Interviewer: Which surface of the target, an autophagy-related protein from Pentapetalae, does this antibody Fv cover?

The target sequence is: MGKATAKRFKEEFTLEQRVQESRDMIAKHPDRVPVVAERYKKSDLPDLDKKKFLVPRDMPVGQFIRTLSGRLGVDPGKAMFVFVGNTLPQISSTIESVYNSYKEEDGFLYMCYGTENTFGSL

The starting design is: VH: EVQLVESGGGLVQPGGSLRLSCAASGFTLTSYHTHWVRQAPGKGLEWVARIVSNTGETRYADSVKGRFTISADTSKNTAYLQMNSLRAEDTAVYYCAKTIGLIFDDGFDVWGQGTLVTVSS VL: DIQMTQSPSSLSASVGDRVTITCRASQDIDVNFQRNLAWYQQKPGKAPKLLIYWADTLESGVPSRFSGSGSGTDFTLTISSLQPEDFATYYCQQQAYHPYTFGQGTKVEIK

Folding the sequences together gives this model.
């Protein structure tokens, strides 16, 4: 791999593998939901080392974003955004609410992260 | 029955090579990650290498990088550890193990019985 | 690499005793909202056996006298009432960052 970008989650795992894993994780940990957070491909932010999360259902989206921002080393004065299904979820919404509305058929919630400059130029 | 069986251990001279096998039965390698863990006589456990069989992605401990290669043959449901440029400090029992699931990092729930590698002149 | 330090290195105990083993990581291993810590039991001449993963999730078939706790850098394995089959060496392992390092082990012996 050298300096190459990591593979996308859906390229790493088949649909059957993703469905089985999300089912097993939800059954074993009913207070959590499986989330994948990946960099928007045009963003200059780094890729996450670990992009797969089992997130508490009651966690606010704003707290999740702050956790990602801290892990990525984003300056506190810079805004980081996540998109779900081409929308910006409200920061006060719970991860559970977003999961129930936007989870994909494989049982994962997919989020795409970037800075305001990246999304503003779309 | 879910089972891992190592083979290929033995006595080898320093600088020599050896290939270990880890045969899986009762599950497919592409459903889990495969790891190699070694234990020198009277010592603790040392993680060695991992492969994700469905993508071919590998990771290695620094102590073995460039000398050991982990691989998998999904048609034979078997993982391998090719060990080159062997040193005395590579003497250990080598275990293969699998993860509980495929996607999230978790524990190693199935281990083989281990195969002994002795590096001695 | 993350160093995992277990305490004590060995202990002597009697059947029925409550046993506590600690594991300290050299840095925070609570990443991605997971406590990335597993515990293994190993008897002489045998492969390790998984007891606990994600700090406190008991593996299927493991007796309920085993429990795990802790977060961040400090983790604990507890055996509430030691049984004859529990005399073994115990290892912690982190899976937050490669390489997935083990603690040095804690040997639990008959008093």
């Amino acid at each position: 791999m050298g300096k190459a970008t990591a593979k996308r989650f859906k390229e790493e795992f088949t649909l059957e593998q993703r469905v089985q894993e999300s089912r097993d994780m939800i059954a074993k940990h009913p207070d959590r939901v499986p989330v994948v957070a990946e960099r928007y491909k045009k963003s200059d932010l780094p890729d996450l080392d670990k992009k797969k999360f089992l997130v508490p259902r009651d966690m606010p989206v704003g707290q999740f974003i702050r956790t990602l921002s801290g892990r990525l080393g984003v300056d506190p004065g810079k805004a980081m955004f996540v998109f779900v299904g081409n929308t910006l979820p409200q920061i006060s919404s719970t991860i559970e609410s977003v999961y129930n509305s936007y989870k994909e058929e494989d049982g994962f919630l997919y989020m795409c992260y970037g800075t305001e400059n990246t999304f503003g130029s779309l | 029955e879910v089972q891992l069986v190592e083979s290929g251990g033995g006595l080898v001279q320093p600088g020599g090579s050896l290939r270990l096998s880890c045969a899986a039965s009762g599950f497919t390698l592409t459903s889990y990650h495969t790891h190699w863990v070694r234990q020198a006589p009277g010592k603790g456990l040392e993680w060695v290498a991992r492969i994700v069989s469905n993508t071919g992605e590998t990771r290695y401990a620094d102590s073995v990088k460039g000398r050991f290669t982990i691989s998998a043959d999904t048609s034979k449901n078997t993982a391998y550890l090719q060990m080159n440029s062997l040193r005395a400090e590579d003497t250990a029992v080598y275990y293969c193990a699998k993860t509980i699931g495929l996607i999230f990092d978790d524990g190693f729930d199935v281990w083989g019985q281990g195969t002994l590698v002795t590096v001695s002149s | 690499d993350i160093q995992m330090t277990q305490s004590p290195s060995s202990l002597s105990a009697s059947v029925g005793d409550r046993v506590t083993i600690t594991c300290r990581a050299s840095q925070d291993i609570d990443v991605n909202f997971q406590r990335n810590l597993a515990w293994y039991q190993q008897k002489p001449g045998k492969a390790p056996k998984l007891l606990i993963y994600w700090a406190d999730t008991l593996e299927s078939g493991v007796p309920s006298r085993f429990s795990g706790s802790g977060s961040g850098t400090d983790f604990t394995l507890t055996i509430s009432s030691l049984q004859p089959e529990d005399f073994a060496t115990y290892y912690c392992q982190q899976q937050a960052y490669h390489p997935y390092t083990f603690g040095q082990g804690t040997k639990v012996e008959i008093k």

Designer: It covers adjoining helices and strands, where hydrophobic residues such as F9, F13, F53 and L54 lie among charged ones, including E21, K50 and K52. All structures and binding changes here are computed, not measured in a lab. Binder residues carry HC or LC for the heavy or light chain, and unprefixed residues are the target's. Numbering is sequential along each chain.

Interviewer: The first step is LC F33→L + LC Y53→I. Is its predicted effect on affinity enhancing, neutral or detrimental?

Designer: LC F33, in CDR-L1, rests against F53, V55, P56, M59, F64 and T67, while the framework's LC Y53 grazes K28. The prediction is neutral, so the start remains the current lead. Leucine loses P56 and a backbone hydrogen bond to R32 but keeps the other packing, which may suffice. The isoleucine brushes H29.

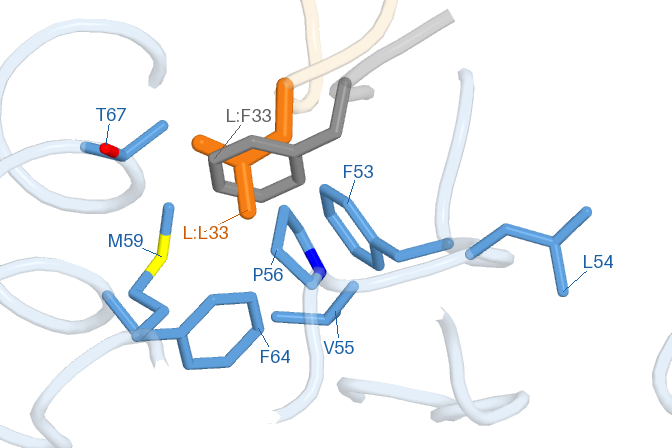
LC F33→L near F53, V55, M59 and F64, with the old side chain gray, the new orange and target residues blue. Here and below, any dashes link polar atoms that lie close in one sampled model; the text goes by what most predictions agree on, which may be fewer bonds.

Interviewer: Does LC A96→D make the binder stickier in the prediction?

Designer: This CDR-L3 alanine hydrogen-bonds to K50 through its backbone. No, the variant is modelled as about equally sticky and is set aside. Aspartate only skims K50 and R71, forming no salt bridge, which may be why the complementary charge adds nothing.

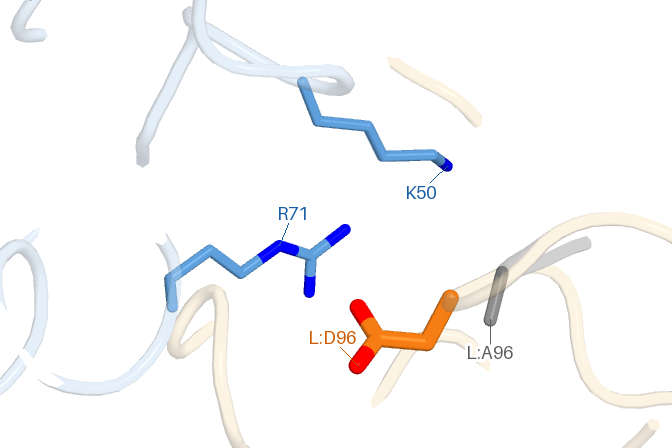
LC A96→D near K50 and R71.

Interviewer: Might HC S31→N + HC E57→D be expected to bind more poorly?

Designer: HC S31 in CDR-H1 has no stable contact, and HC E57 in CDR-H2 sits near the similarly charged E12. No, it is predicted to bind better and becomes the current lead. Asparagine lightly touches Q17, and the shorter aspartate stays clear of E12. Less repulsion is plausible, but neither replacement is tested alone.

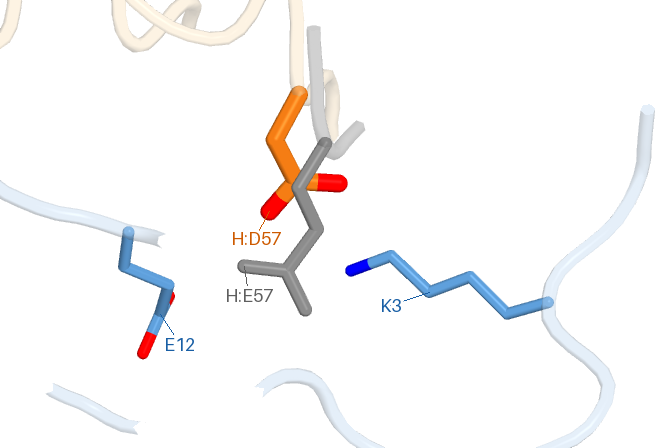
HC E57→D with K3 and E12.

Interviewer: How would you classify HC I103→V + HC F104→T + LC V31→A?

Designer: In CDR-H3, HC I103 lies against F9, F13, R18, E21 and K52, and HC F104 against E21, M25, K52, F53 and F108. Both backbones bond to E21. LC V31 in CDR-L1 grazes K50 and R71. The prediction is strongly detrimental. The new HC valine keeps only E21 and K52, threonine only K52, and their backbone bonds vanish, while alanine brushes T67. Lost hydrophobic packing probably contributes.

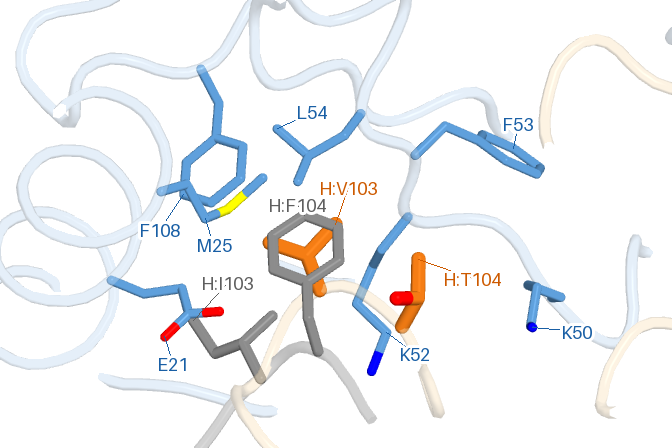
HC I103→V + HC F104→T near E21, M25, K52 and F53.

Interviewer: Is HC I103→V alone predicted to make the current lead stickier?

Designer: The isoleucine again starts among F9, F13, R18, E21 and K52. No, the variant is predicted to be far less sticky. Valine keeps most contacts, losing R18 and gaining F108, while LC N32 loses its bonds to the K50 and K52 backbone. The fit may depend on isoleucine's exact shape, though the contacts hardly explain so large a drop.

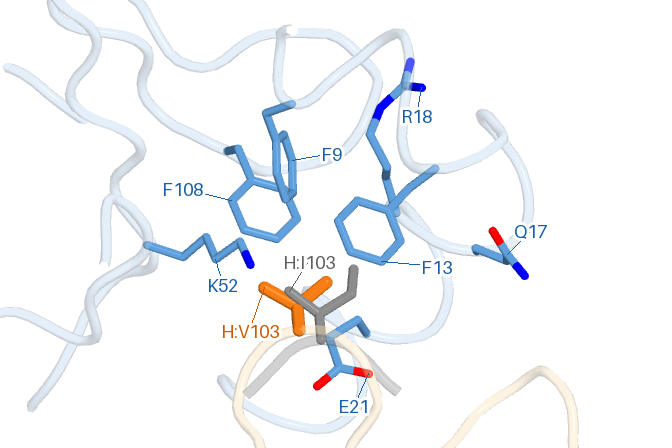
HC I103→V near F9, F13, R18, E21 and K52.

Interviewer: Might the HC D105→H + LC N32→A variant be expected to bind more poorly?

Designer: HC D105 in CDR-H3 forms a salt bridge with K50. LC N32 in CDR-L1 hydrogen-bonds to R71 and the K50 and K52 backbone, and leans on K50 and F53. Yes, poorer binding is expected. Histidine finds no lasting partner and alanine retains only F53. Losing those polar links is the likely cost, though the blame cannot be divided.

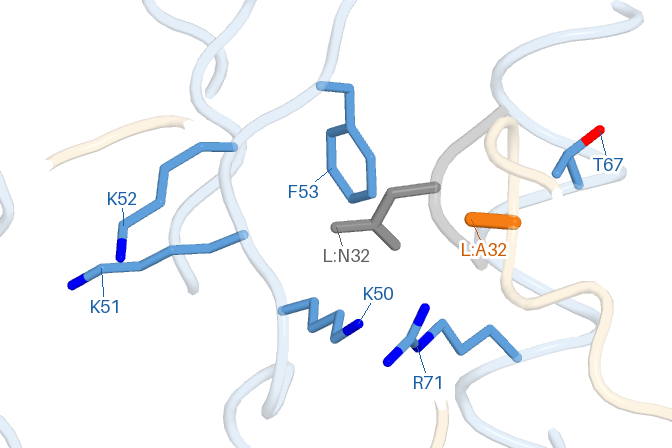
LC N32→A near K50, K52, F53 and R71.

Interviewer: Is LC W54→Y enhancing, neutral or detrimental?

Designer: This CDR-L2 tryptophan covers the target's M25, H29 and L54. The computed effect is detrimental. Tyrosine keeps H29 and L54 but misses M25, suggesting that the smaller ring cannot span the patch. The salt bridge from HC D105 to K50 also disappears.

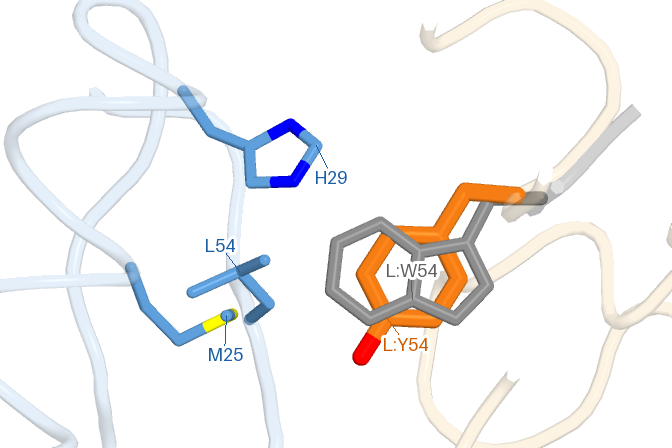
LC W54→Y near M25, H29 and L54.

Interviewer: Does HC G101→I + HC F104→V + HC D105→K make the modelled binder stickier?

Designer: All lie in CDR-H3, where glycine grazes E21, phenylalanine contacts the patch around M25 and F53, and aspartate pairs with K50. No, it is predicted to be far less sticky. No reliable pose emerges, so the new contacts are unknown. Removing a ring and putting a positive charge near K50 could both hurt.

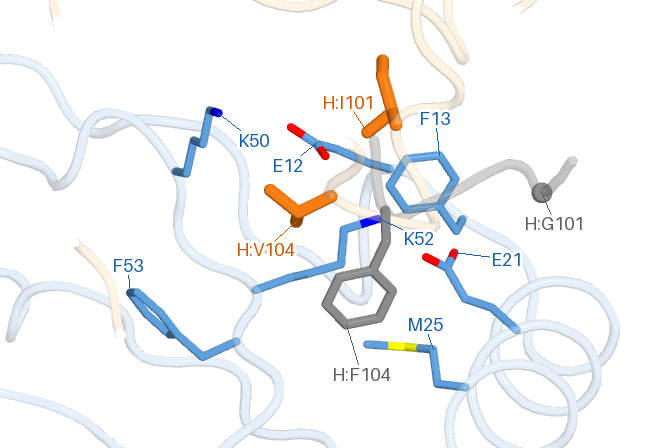
HC F104→V + HC G101→I with E21, M25, K52 and F53.

Interviewer: Would you expect poorer binding from HC F108→M?

Designer: This CDR-H3 residue has no persistent contact with the target. No, better binding is predicted, and the replacement joins the current lead. Methionine makes no steady contact either, so the contacts do not explain the gain.

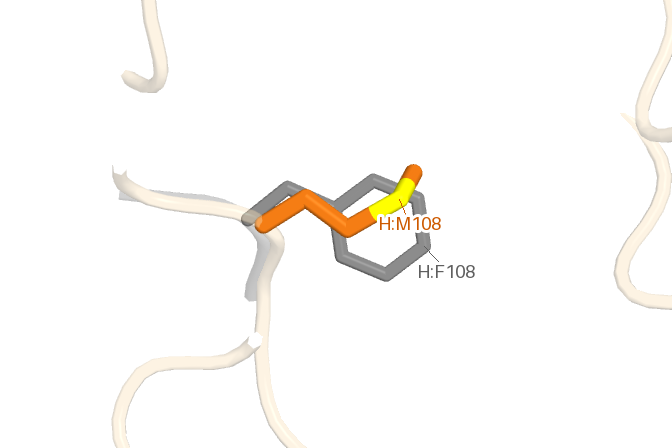
HC F108→M, with no target residue close enough to draw.

Interviewer: How do you classify HC N54→Y + HC I103→D?

Designer: HC N54 in CDR-H2 bonds to the backbone of E12, and HC I103 nestles among F9, F13, R18, E21, K52 and the target's F108. The modelled effect is severely detrimental, with no trustworthy pose. An acid among aromatic rings and beside E21 is probably costly, though the tyrosine may contribute.

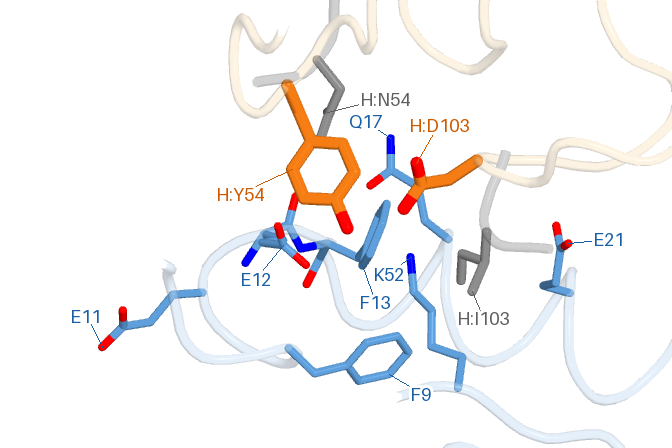
HC I103→D + HC N54→Y laid onto the earlier design's pose, with F9, E12, F13 and E21.

Interviewer: Is the binder expected to be stickier with LC F33→E?

Designer: The phenylalanine lies across F53, V55, P56, M59, F64 and T67. No, it is computed to be less sticky. Glutamate keeps the backbone bond to R32 but packs only against F53. Since leucine is tolerated in the earlier pair, this patch seems to want a hydrophobic side chain, not necessarily a ring.

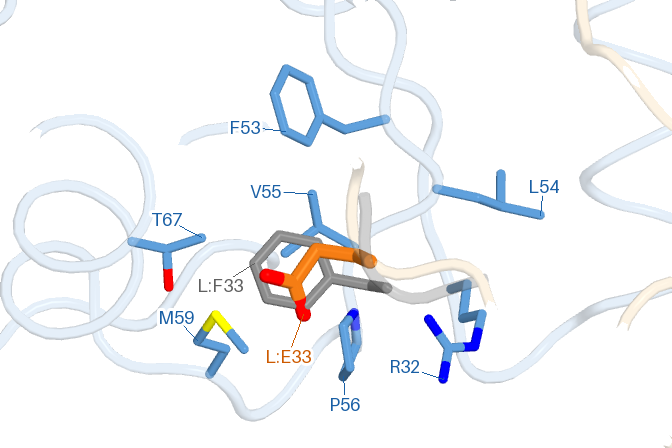
LC F33→E near R32, F53, V55 and M59.

Interviewer: Might HC T30→G + HC G101→I + HC I103→W be predicted to weaken binding?

Designer: HC T30 in CDR-H1 bonds to Q17 through its backbone, HC G101 skims E21, and HC I103 occupies the site by F9 and F13. Yes, weaker binding is expected. The new glycine loses Q17, the new isoleucine brushes residues around M25 and K28, and tryptophan holds only F13 and E21. Neighboring HC L102 leaves F13 and Q17, so the added bulk may displace the loop.

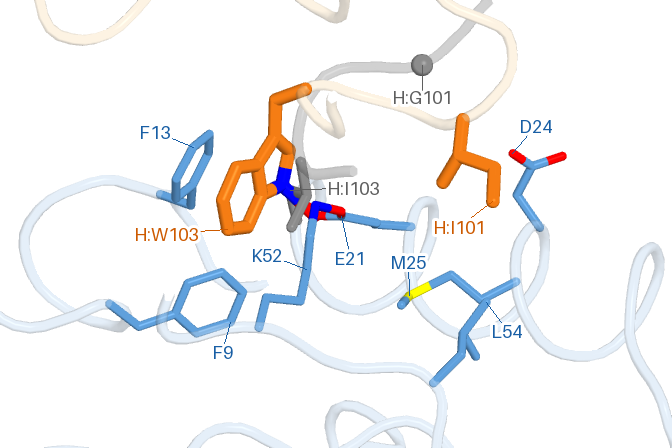
HC I103→W + HC G101→I near F9, F13, E21 and M25.

Interviewer: Is HC T55→L + LC L58→F enhancing, neutral or detrimental?

Designer: HC T55 in CDR-H2 rests on E12, and LC L58 in CDR-L2 just reaches K28. It is neutral in the prediction and is not kept. The new leucine still rests on E12, and phenylalanine bonds to K28 through its backbone. Larger hydrophobic groups apparently gain little beside these charged residues.

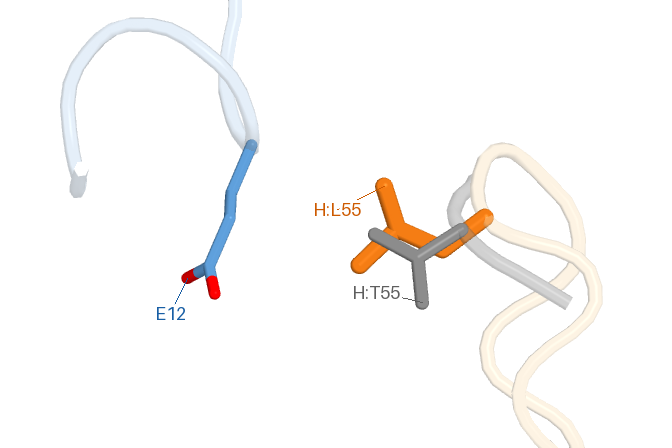
HC T55→L beside E12.

Interviewer: Is LC R35→K expected to make it stickier?

Designer: This CDR-L1 arginine has no regular partner on the target. No, predicted stickiness is about equal, and the current lead stands. Lysine keeps the charge and also stays unengaged, which probably accounts for that.

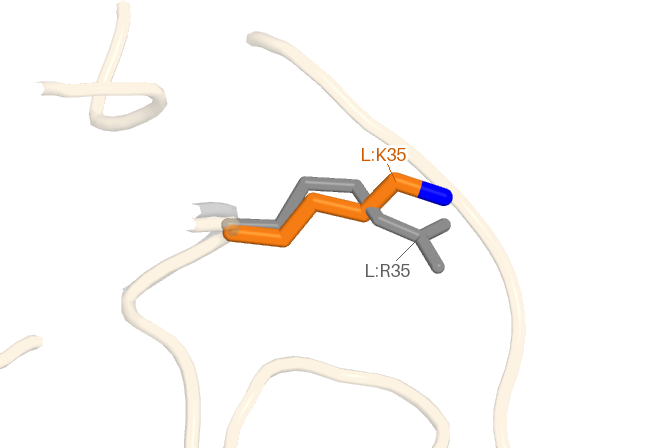
LC R35→K, with no target residue near enough to show.

Interviewer: Might the HC G101→I + HC D105→N + LC N32→Y variant be predicted to bind more poorly?

Designer: Glycine grazes E21, aspartate pairs with K50, and LC N32 bonds to the K50 and K52 backbone while touching F53. Yes, far poorer binding is expected, and no dependable pose is found. Losing the charge pair or crowding the strand could be responsible. HC G101→I never appears alone, so its share is unknown.

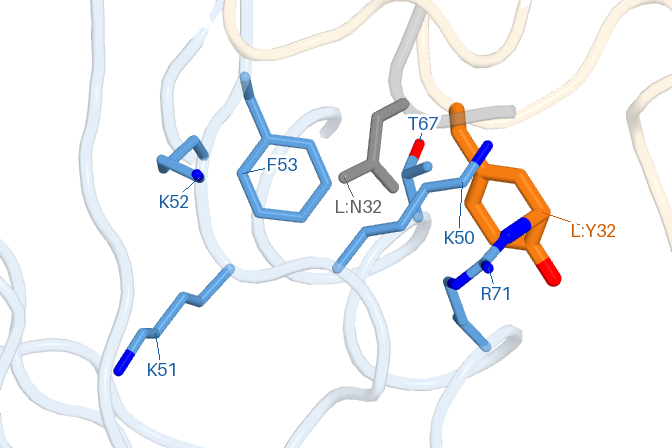
LC N32→Y with K50, K52, F53 and R71.

Interviewer: How would you classify HC L29→I + HC S53→T + LC Q34→I?

Designer: HC L29 in CDR-H1 and HC S53 in CDR-H2 lack stable contacts, and LC Q34 in CDR-L1 brushes L54. The predicted effect is enhancing, making this the current lead. The HC positions remain unengaged, but LC I34 settles against L54, and LC N32 gains packing on K52 and a backbone-to-backbone bond with L54. A snugger fit along that strand may explain it, though no replacement is isolated.

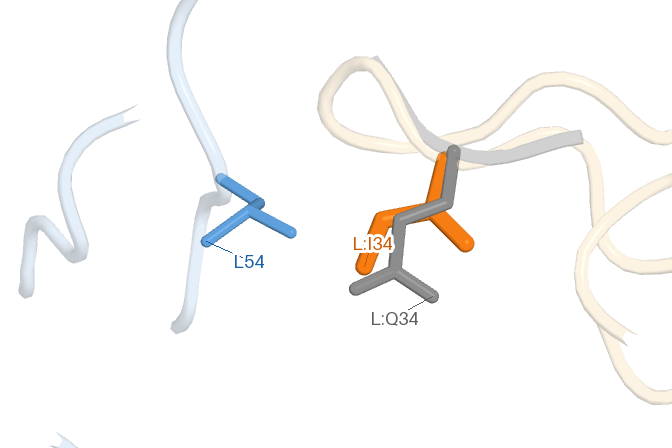
LC Q34→I beside L54.

Interviewer: On this new background, is LC R35→K predicted to make it stickier?

Designer: The arginine still has no steady contact. No, the variant is again modelled as about equally sticky and is not adopted. Lysine finds no partner, and HC T55 slips off E12 at no apparent cost.

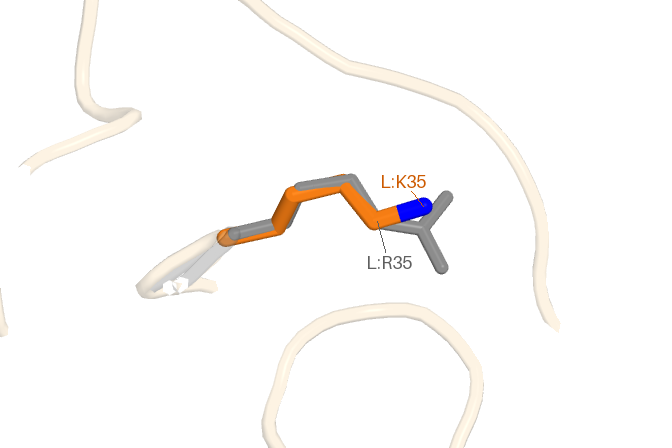
LC R35→K, with no target residue within drawing range.

Interviewer: Which design is best overall?

Designer: The one carrying HC L29→I + HC S31→N + HC S53→T + HC E57→D + HC F108→M + LC Q34→I. It is predicted to bind far better than the start, with a confidently modelled interface.

Its sequence is: VH: EVQLVESGGGLVQPGGSLRLSCAASGFTITNYHTHWVRQAPGKGLEWVARIVTNTGDTRYADSVKGRFTISADTSKNTAYLQMNSLRAEDTAVYYCAKTIGLIFDDGMDVWGQGTLVTVSS VL: DIQMTQSPSSLSASVGDRVTITCRASQDIDVNFIRNLAWYQQKPGKAPKLLIYWADTLESGVPSRFSGSGSGTDFTLTISSLQPEDFATYYCQQQAYHPYTFGQGTKVEIK

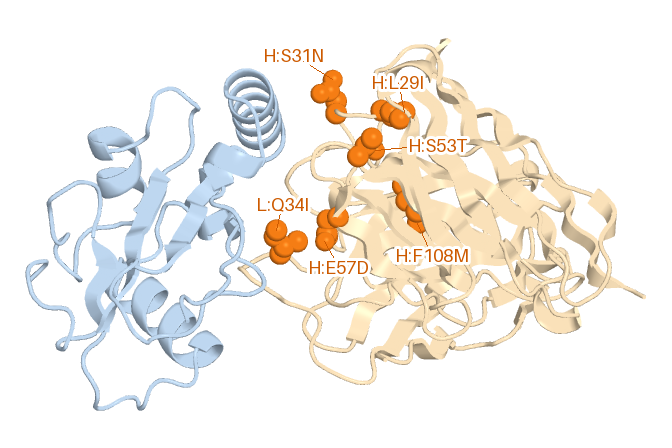
The final complex, with the target pale blue, the binder pale orange and side chains that differ from the start as orange spheres.

Interviewer: What does this target want from a binder?

Designer: The predictions favor well-fitted hydrophobic side chains supported by backbone hydrogen bonds. In CDR-H3, that means isoleucine at HC 103 against F9 and F13, and probably phenylalanine at HC 104 against M25 and F53, both with backbones bonded to E21. In the light chain, they favor a hydrophobic residue at LC 33 and tryptophan at LC 54.

Combined replacements suggest, less firmly, asparagine at LC 32 for the target's backbone, isoleucine at LC 34 against L54, and a shorter acid at HC 57, clear of E12. Methionine at HC 108 is favored despite having no steady contact. The changes to avoid are shrinking HC I103 or LC W54 and putting an acid at LC 33, and probably also enlarging or charging HC I103, shrinking HC F104, or replacing LC N32 and HC D105 together.